Q: The site on this target, an NlpC/P60 domain-containing protein from Priestia koreensis, features a phenylalanine at the end of a short helix. How does a nanobody engage it?

Target: MSTETLKNLGSPVPVSDMQPGDLVFFDTYKKDGHVGIYAGNGKFLECQGKTGVYIADMSKGYFQRKFNGRVRRI

Starting nanobody: QVQLVESGGGLVRPGGSLRLSCAASGSDLSDSLFGWYRQAPGKQRELVARIKDGIPLEYADSVKGRFTISRDNAKNAVYLQMNSLKPEDTAVYYCNAFLVTARLPSYWGQGTQVTVSS

The two are predicted to dock like this:
């Protein structure tokens, strides 16, 4: 399922209500170009191409800067 | 400590315009996500517009083309220019600042009432 499809999946969630399991979106090479599953404590799960699922950090660095505030609850 | 104060609400006729302001104080919020939300009686609070780094990121479909979010870093303020107002825009409008840290702190203003009526 593409990031374009995922950005409208489930219900919108205000950033203040973000919980583990919510989808979080980032403006990488394009608007909503990257999506992950929030895992709590500023961390999220992401897929990197074909190689697997990784834990990444949205509380600092690259993904902190790229987080666009879109949160979806399935 | 962070404080957000909304202003600019009021009573306006359909087709009119209002400009909401959100004055932020307390901490350096330059890296924050700012948003305007609104809540009408009996409804859930909904996103109206979101901005980061002076770049608008999202508008609700119901306000696209009519509302414009902007930020003035020098004045530490976020604005919502509301044009072509409709009765369905009647709500309390809230400013939100969200910090993307490990704790994800979020700050809300007290709200400003916008009423669009004949």
């Amino acid at each position: 399922m593409s990031t374009e499809t995922l950005k409208n999946l489930g219900s919108p969630v205000p950033v203040s209500d973000m919980q583990p399991g919510d989808l979080v979106f980032f403006d990488t090479y394009k608007k909503d170009g990257h999506v992950g599953i929030y895992a709590g404590n500023g961390k999220f799960l992401e897929c990197q191409g074909k190689t697997g699922v990784y834990i990444a950090d949205m509380s600092k660095g690259y993904f902190q800067r790229k987080f666009n505030g879109r949160v979806r609850r399935i | 400590q962070v404080q957000l104060v909304e202003s600019g609400g009021g009573l306006v006729r359909p087709g009119g315009s209002l400009r909401l302001s959100c004055a932020a104080s307390g901490s350096d919020l330059s890296d924050s996500l700012f948003g305007w939300y609104r809540q009408a009686p009996g409804k859930q609070r909904e996103l109206v517009a979101r901005i980061k780094d002076g770049i608008p990121l999202e508008y609700a479909d119901s306000v696209k083309g009519r509302f414009t979010i902007s930020r003035d870093n020098a004045k530490n303020a976020v604005y919502l220019q509301m044009n072509s107002l409709k009765p369905e825009d009647t709500a309390v409008y809230y400013c939100n600042a969200f910090l993307v840290t490990a704790r994800l702190p979020s700050y809300w203003g007290q709200g400003t009432q916008v009423t669009v009526s004949s």

A: Numbering runs sequentially along each chain. That phenylalanine is the target's F67, and the nanobody's L33, F98 and V100 rest against it. Nearby, CDR2 hydrogen-bonds to the target's backbone, and the nanobody's E58 forms a salt bridge with the target's R70. All structures and binding outcomes here come from computation, not experiment.

Q: The first step is R103->G in the nanobody's CDR3, where the arginine has no steady target contact. What happens?

A: Predicted binding is improved, and this becomes the parent sequence, the best so far and the basis for the next step. Glycine makes no steady contact either, while V100 loses the target's M58 and L104 its M18. The contacts don't explain the gain, though glycine may let the loop bend more easily.

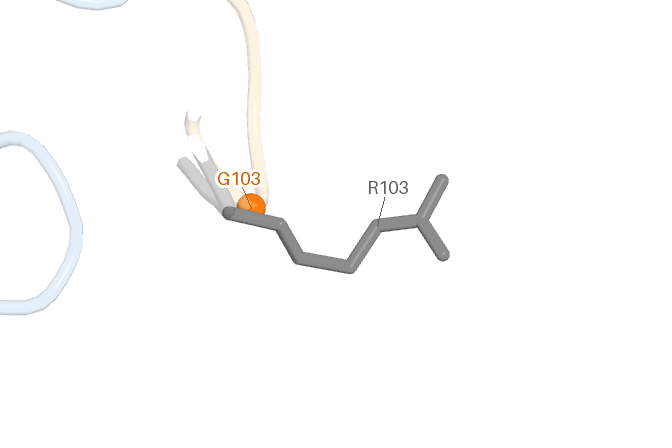
R103->G, with no target residue near enough to draw; close-ups show the old side chain in gray, the new in orange and target residues in blue. These views use one predicted model apiece and draw its polar contacts as dashes; only those that persist from model to model count as bonds in the text.

Q: L57 in CDR2 lies against the target's N68, and its backbone hydrogen-bonds to the target's K31. What about L57->Y?

A: Predicted binding is sharply reduced, with no reliable pose. Tyrosine can offer the same backbone bond, so the likelier problem is fitting its larger ring.

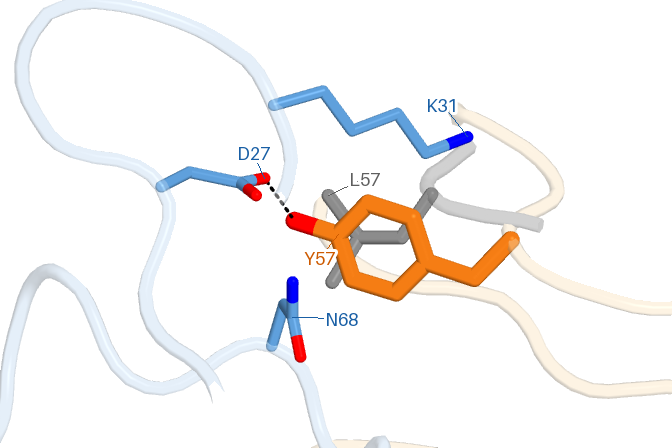
L57->Y with the target's D27, K31 and N68.

Q: Next come S30->I and S106->A together. S30 has no steady contact, and S106 touches the target's S16.

A: The pair underperforms in silico, and its placement on the target is uncertain. Both replacements remove a hydroxyl, but neither can be blamed individually.

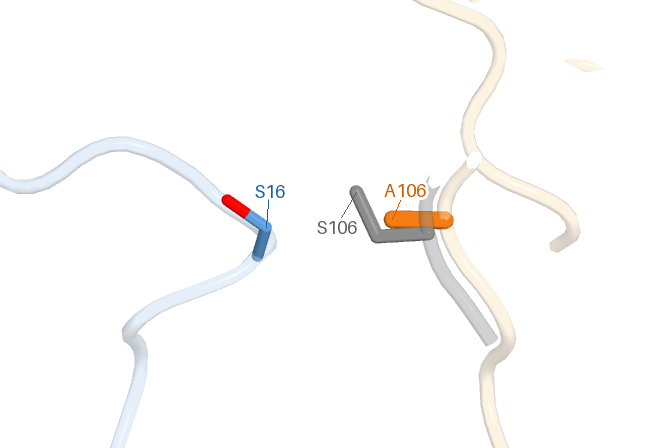
S106->A with the target's S16.

Q: K52 in CDR2 hydrogen-bonds to the backbone of the target's Q64, R65 and F67. How does K52->R fare?

A: It outperforms the parent sequence in silico and is carried forward. Arginine keeps the bonds to Q64 and F67 and rests against R65 without bonding to it. Its broad, positively charged guanidinium group probably suits the carbonyl oxygens exposed where the helix ends.

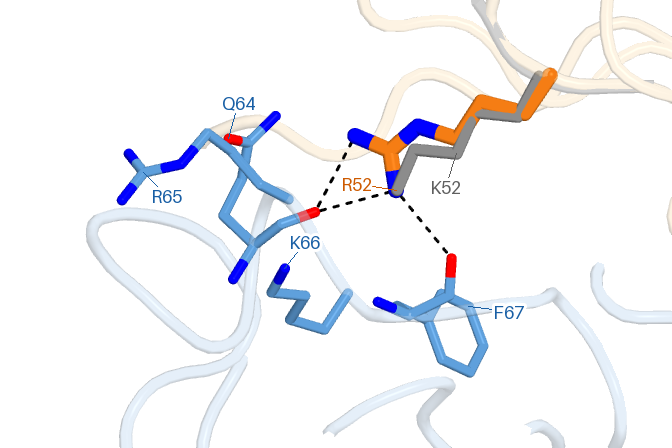
K52->R with the target's Q64, R65, K66 and F67.

Q: R50 touches the target's G69 and hydrogen-bonds to its backbone. What does R50->L do?

A: It is computed to be unfavorable. The nanobody adopts a different pose, in which leucine only grazes the target's A39, L45 and I55. Leucine's side chain cannot donate a hydrogen bond, so an anchor for the original pose seems to be lost.

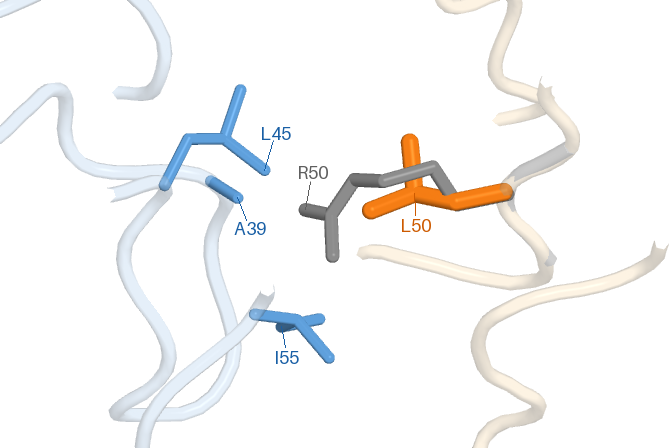
R50->L, with the old binder overlaid on the new pose, beside the target's A39, L45 and I55.

Q: And R50->T, at that same G69 contact, combined with A102->N, where alanine just brushes the target's S59?

A: Predicted binding is greatly reduced, and no dependable pose emerges. Threonine is probably too short to replace arginine's bond, although the asparagine could also contribute.

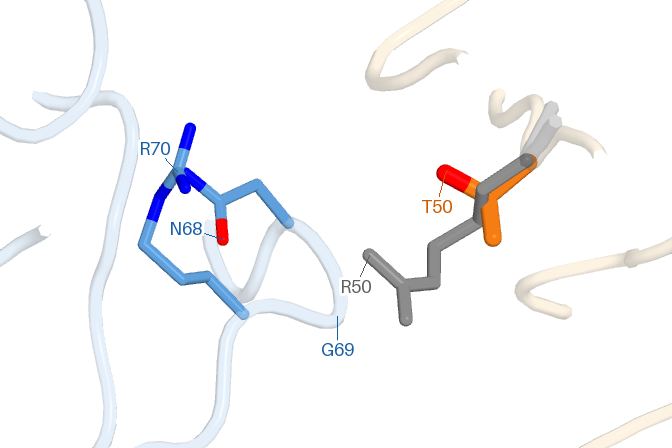
R50->T with the target's N68, G69 and R70.

Q: D31 in CDR1 makes only slight contact with the target's Q64. What comes of D31->I?

A: The variant underperforms badly in silico and cannot be placed with confidence. So light a contact hardly explains this. Aspartate may support the loop's shape or suit these polar surroundings better.

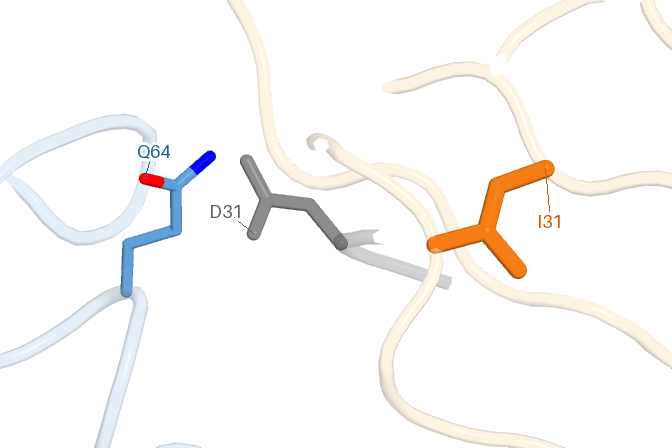
D31->I with the target's Q64.

Q: Now R52->E with S106->Y. R52 bonds to the backbone of the target's Q64 and F67, and S106 touches its S16.

A: Together they are computed to be strongly unfavorable, leaving the pose unresolved. Glutamate would face carbonyl oxygens with a negative charge and no hydrogen to donate, a plausible cause, but tyrosine's share is unknown.

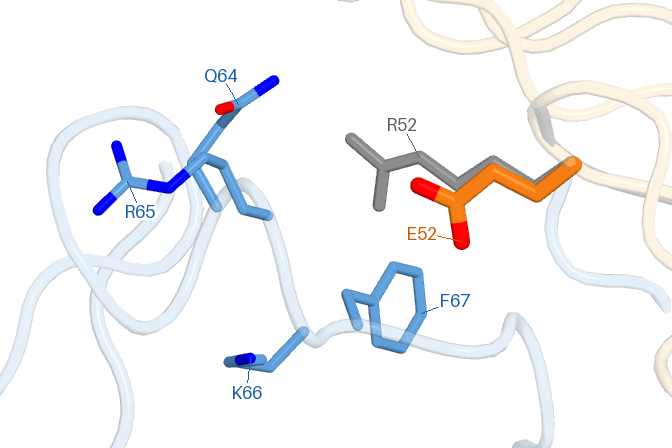
R52->E, overlaid on the earlier design's pose, with the target's Q64, R65, K66 and F67.

Q: L104 in CDR3 leans on the target's Y38. How does L104->I compare?

A: Predicted binding is reduced by a wide margin, with no trustworthy pose. The two residues are isomers, so shape is the likely issue: isoleucine branches next to the backbone, which may crowd the loop or shorten its reach.

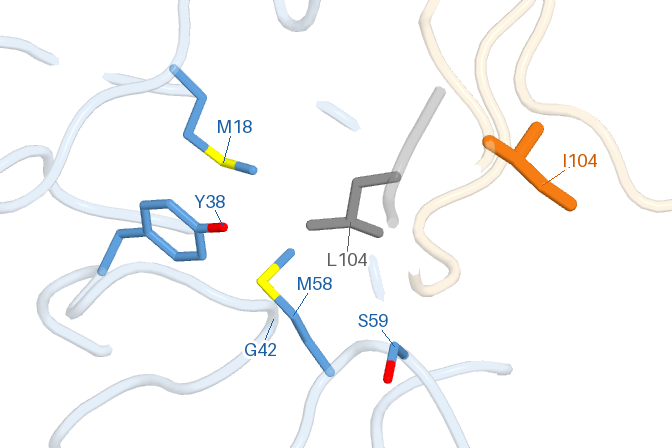
L104->I, overlaid on the earlier design's pose, with the target's M18, Y38, G42, M58 and S59.

Q: What about S106->E alone, where serine meets the target's S16?

A: It falls far short of the parent sequence in silico and has no settled pose. A negative charge may be unwelcome here, though the contacts don't show why.

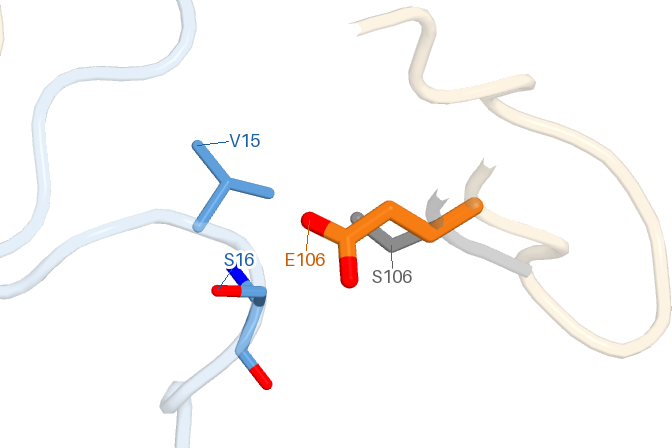
S106->E with the target's V15 and S16.

Q: V100 sits against the target's Q64 and F67, with a backbone hydrogen bond to Q64. What follows from V100->F?

A: The replacement is computed to be highly unfavorable, and the complex becomes uncertain. Valine probably fills the available space, so a ring could push the backbone away from Q64.

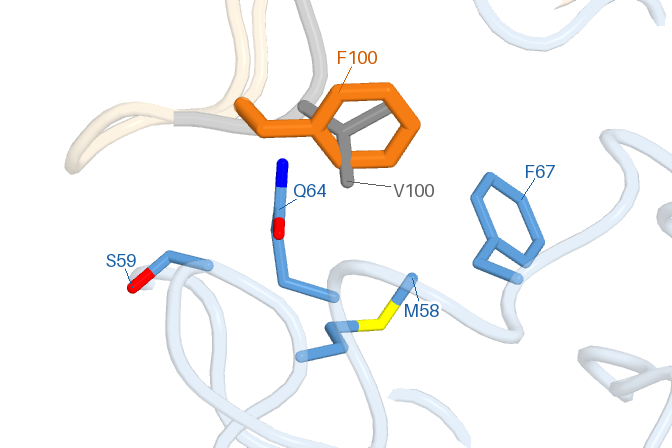
V100->F with the target's M58, S59, Q64 and F67.

Q: R52 still bonds to the backbone of the target's Q64 and F67. What does R52->H give?

A: Predicted binding is heavily reduced, and no convincing pose is found. Histidine is shorter and mostly uncharged. Taken with lysine, arginine and glutamate, this suggests the position needs a long, positive hydrogen-bond donor.

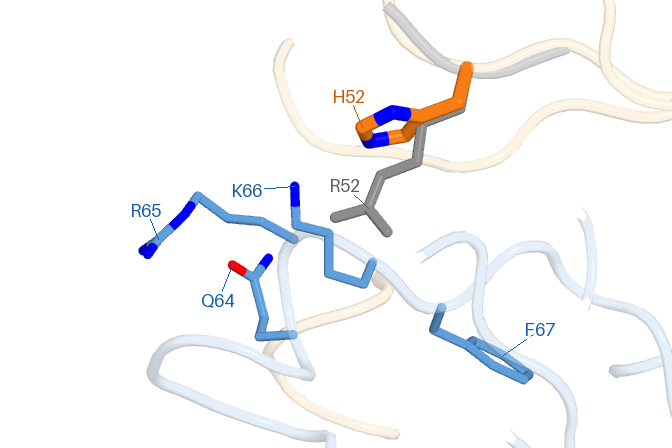
R52->H, overlaid on the earlier design's pose, with the target's Q64, R65, K66 and F67.

Q: Back at L104, which contacts the target's Y38, how does L104->F do?

A: It is computed to be favorable and joins the parent sequence. Phenylalanine keeps Y38 and also reaches the target's M18, G42, M58 and S59. The nanobody's F98 gains contact with the target's S16, while W108 loses a hydrogen bond to it. The ring appears to fill a largely hydrophobic patch, and like leucine it avoids isoleucine's early branch.

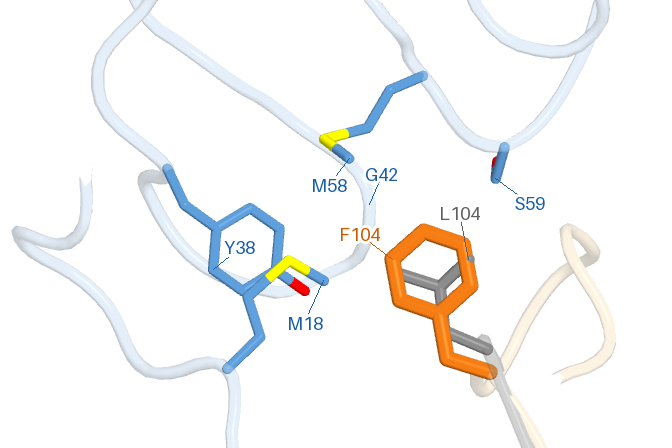
L104->F with the target's M18, Y38, G42, M58 and S59.

Q: N96, at the base of CDR3, lightly touches the target's V15 and S16. What about N96->P?

A: It underperforms severely in silico, without a credible pose. Proline removes a backbone NH and restricts the chain, which may distort the strand leading into CDR3.

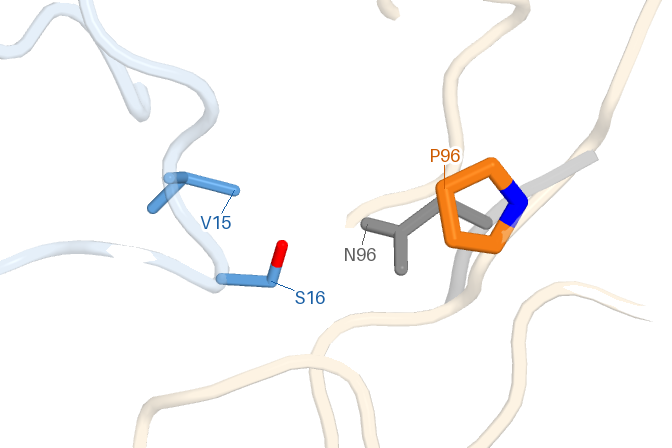
N96->P, overlaid on the earlier design's pose, with the target's V15 and S16.

Q: D53 in CDR2 has no steady target contact. What is the effect of D53->G?

A: Predicted binding is essentially unchanged, so the parent sequence stays. Glycine makes no steady contact either, suggesting this side chain matters little to the interface.

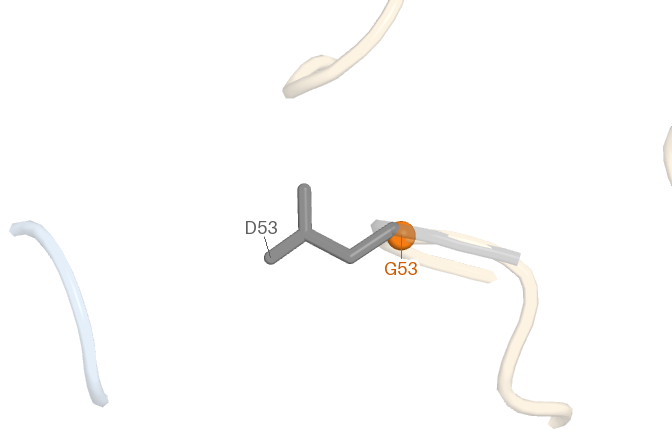
D53->G, with no target residue near enough to draw.

Q: S32 in CDR1 also lacks a steady contact. And S32->A?

A: The two perform about equally in silico, and serine is retained. Alanine also stays clear of the target, so the hydroxyl seems dispensable.

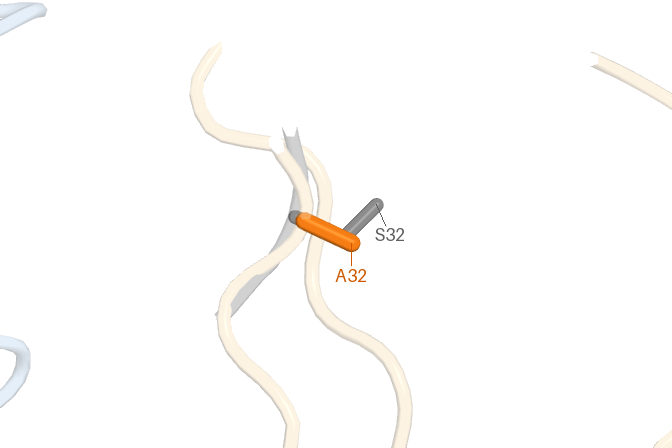
S32->A, with no target residue near enough to draw.

Q: Then L99->E with S106->R. L99 has no steady contact, and S106 touches the target's S16.

A: Predicted binding is improved, and both are kept. E99 has no steady contact, and R106 still touches S16. Elsewhere, the nanobody's Y37 gains a hydrogen bond to the backbone of the target's V15, N96 gains one to S16, and F98 reaches M18. CDR3 may be settling more closely. A preference for positive charge at 106 would fit the glutamate result, but neither replacement is tested alone.

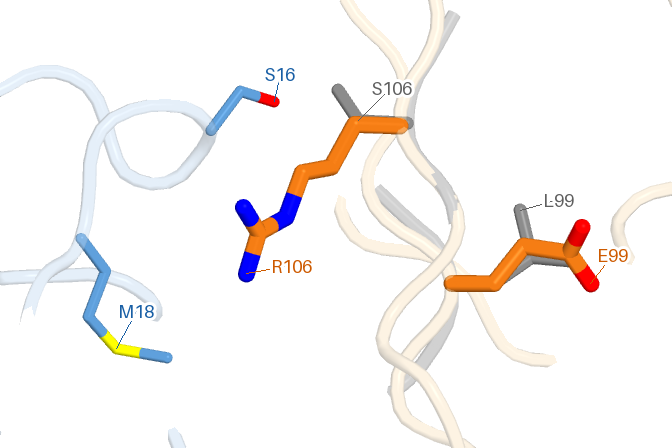
S106->R and L99->E with the target's S16 and M18.

Q: Which design is best overall?

A: The one carrying K52->R, L99->E, R103->G, L104->F and S106->R. It far outperforms the start in silico, with a confidently predicted interface.

Final nanobody: QVQLVESGGGLVRPGGSLRLSCAASGSDLSDSLFGWYRQAPGKQRELVARIRDGIPLEYADSVKGRFTISRDNAKNAVYLQMNSLKPEDTAVYYCNAFEVTAGFPRYWGQGTQVTVSS

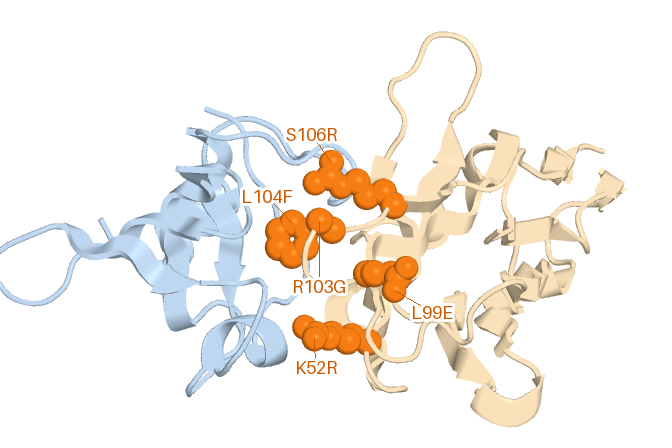
The final complex, with the target in pale blue, the nanobody in pale orange and side chains that differ from the start as orange spheres.

Q: What does this target want from a binder?

A: The predictions favor long, positive donors aimed at its exposed backbone: R52 for the target's Q64 and F67, and R50 for its G69. They favor hydrophobic groups sized to their sites, with compact V100 joining L33 and F98 around the target's F67, L57 against its N68, and aromatic F104 on the patch formed by its M18, Y38 and M58. Polar contacts complete the modelled interface, linking the nanobody's D31, Y37, N96 and E58 to the target's Q64, V15, S16 and R70, respectively. Glycine is favored at nanobody position 103, and R106 with E99 as a pair.

On the nanobody, the predictions argue against shorter or uncharged residues at 50 and 52, aromatic rings at 57 and 100, isoleucine at 31 and 104, proline at 96 and glutamate at 106.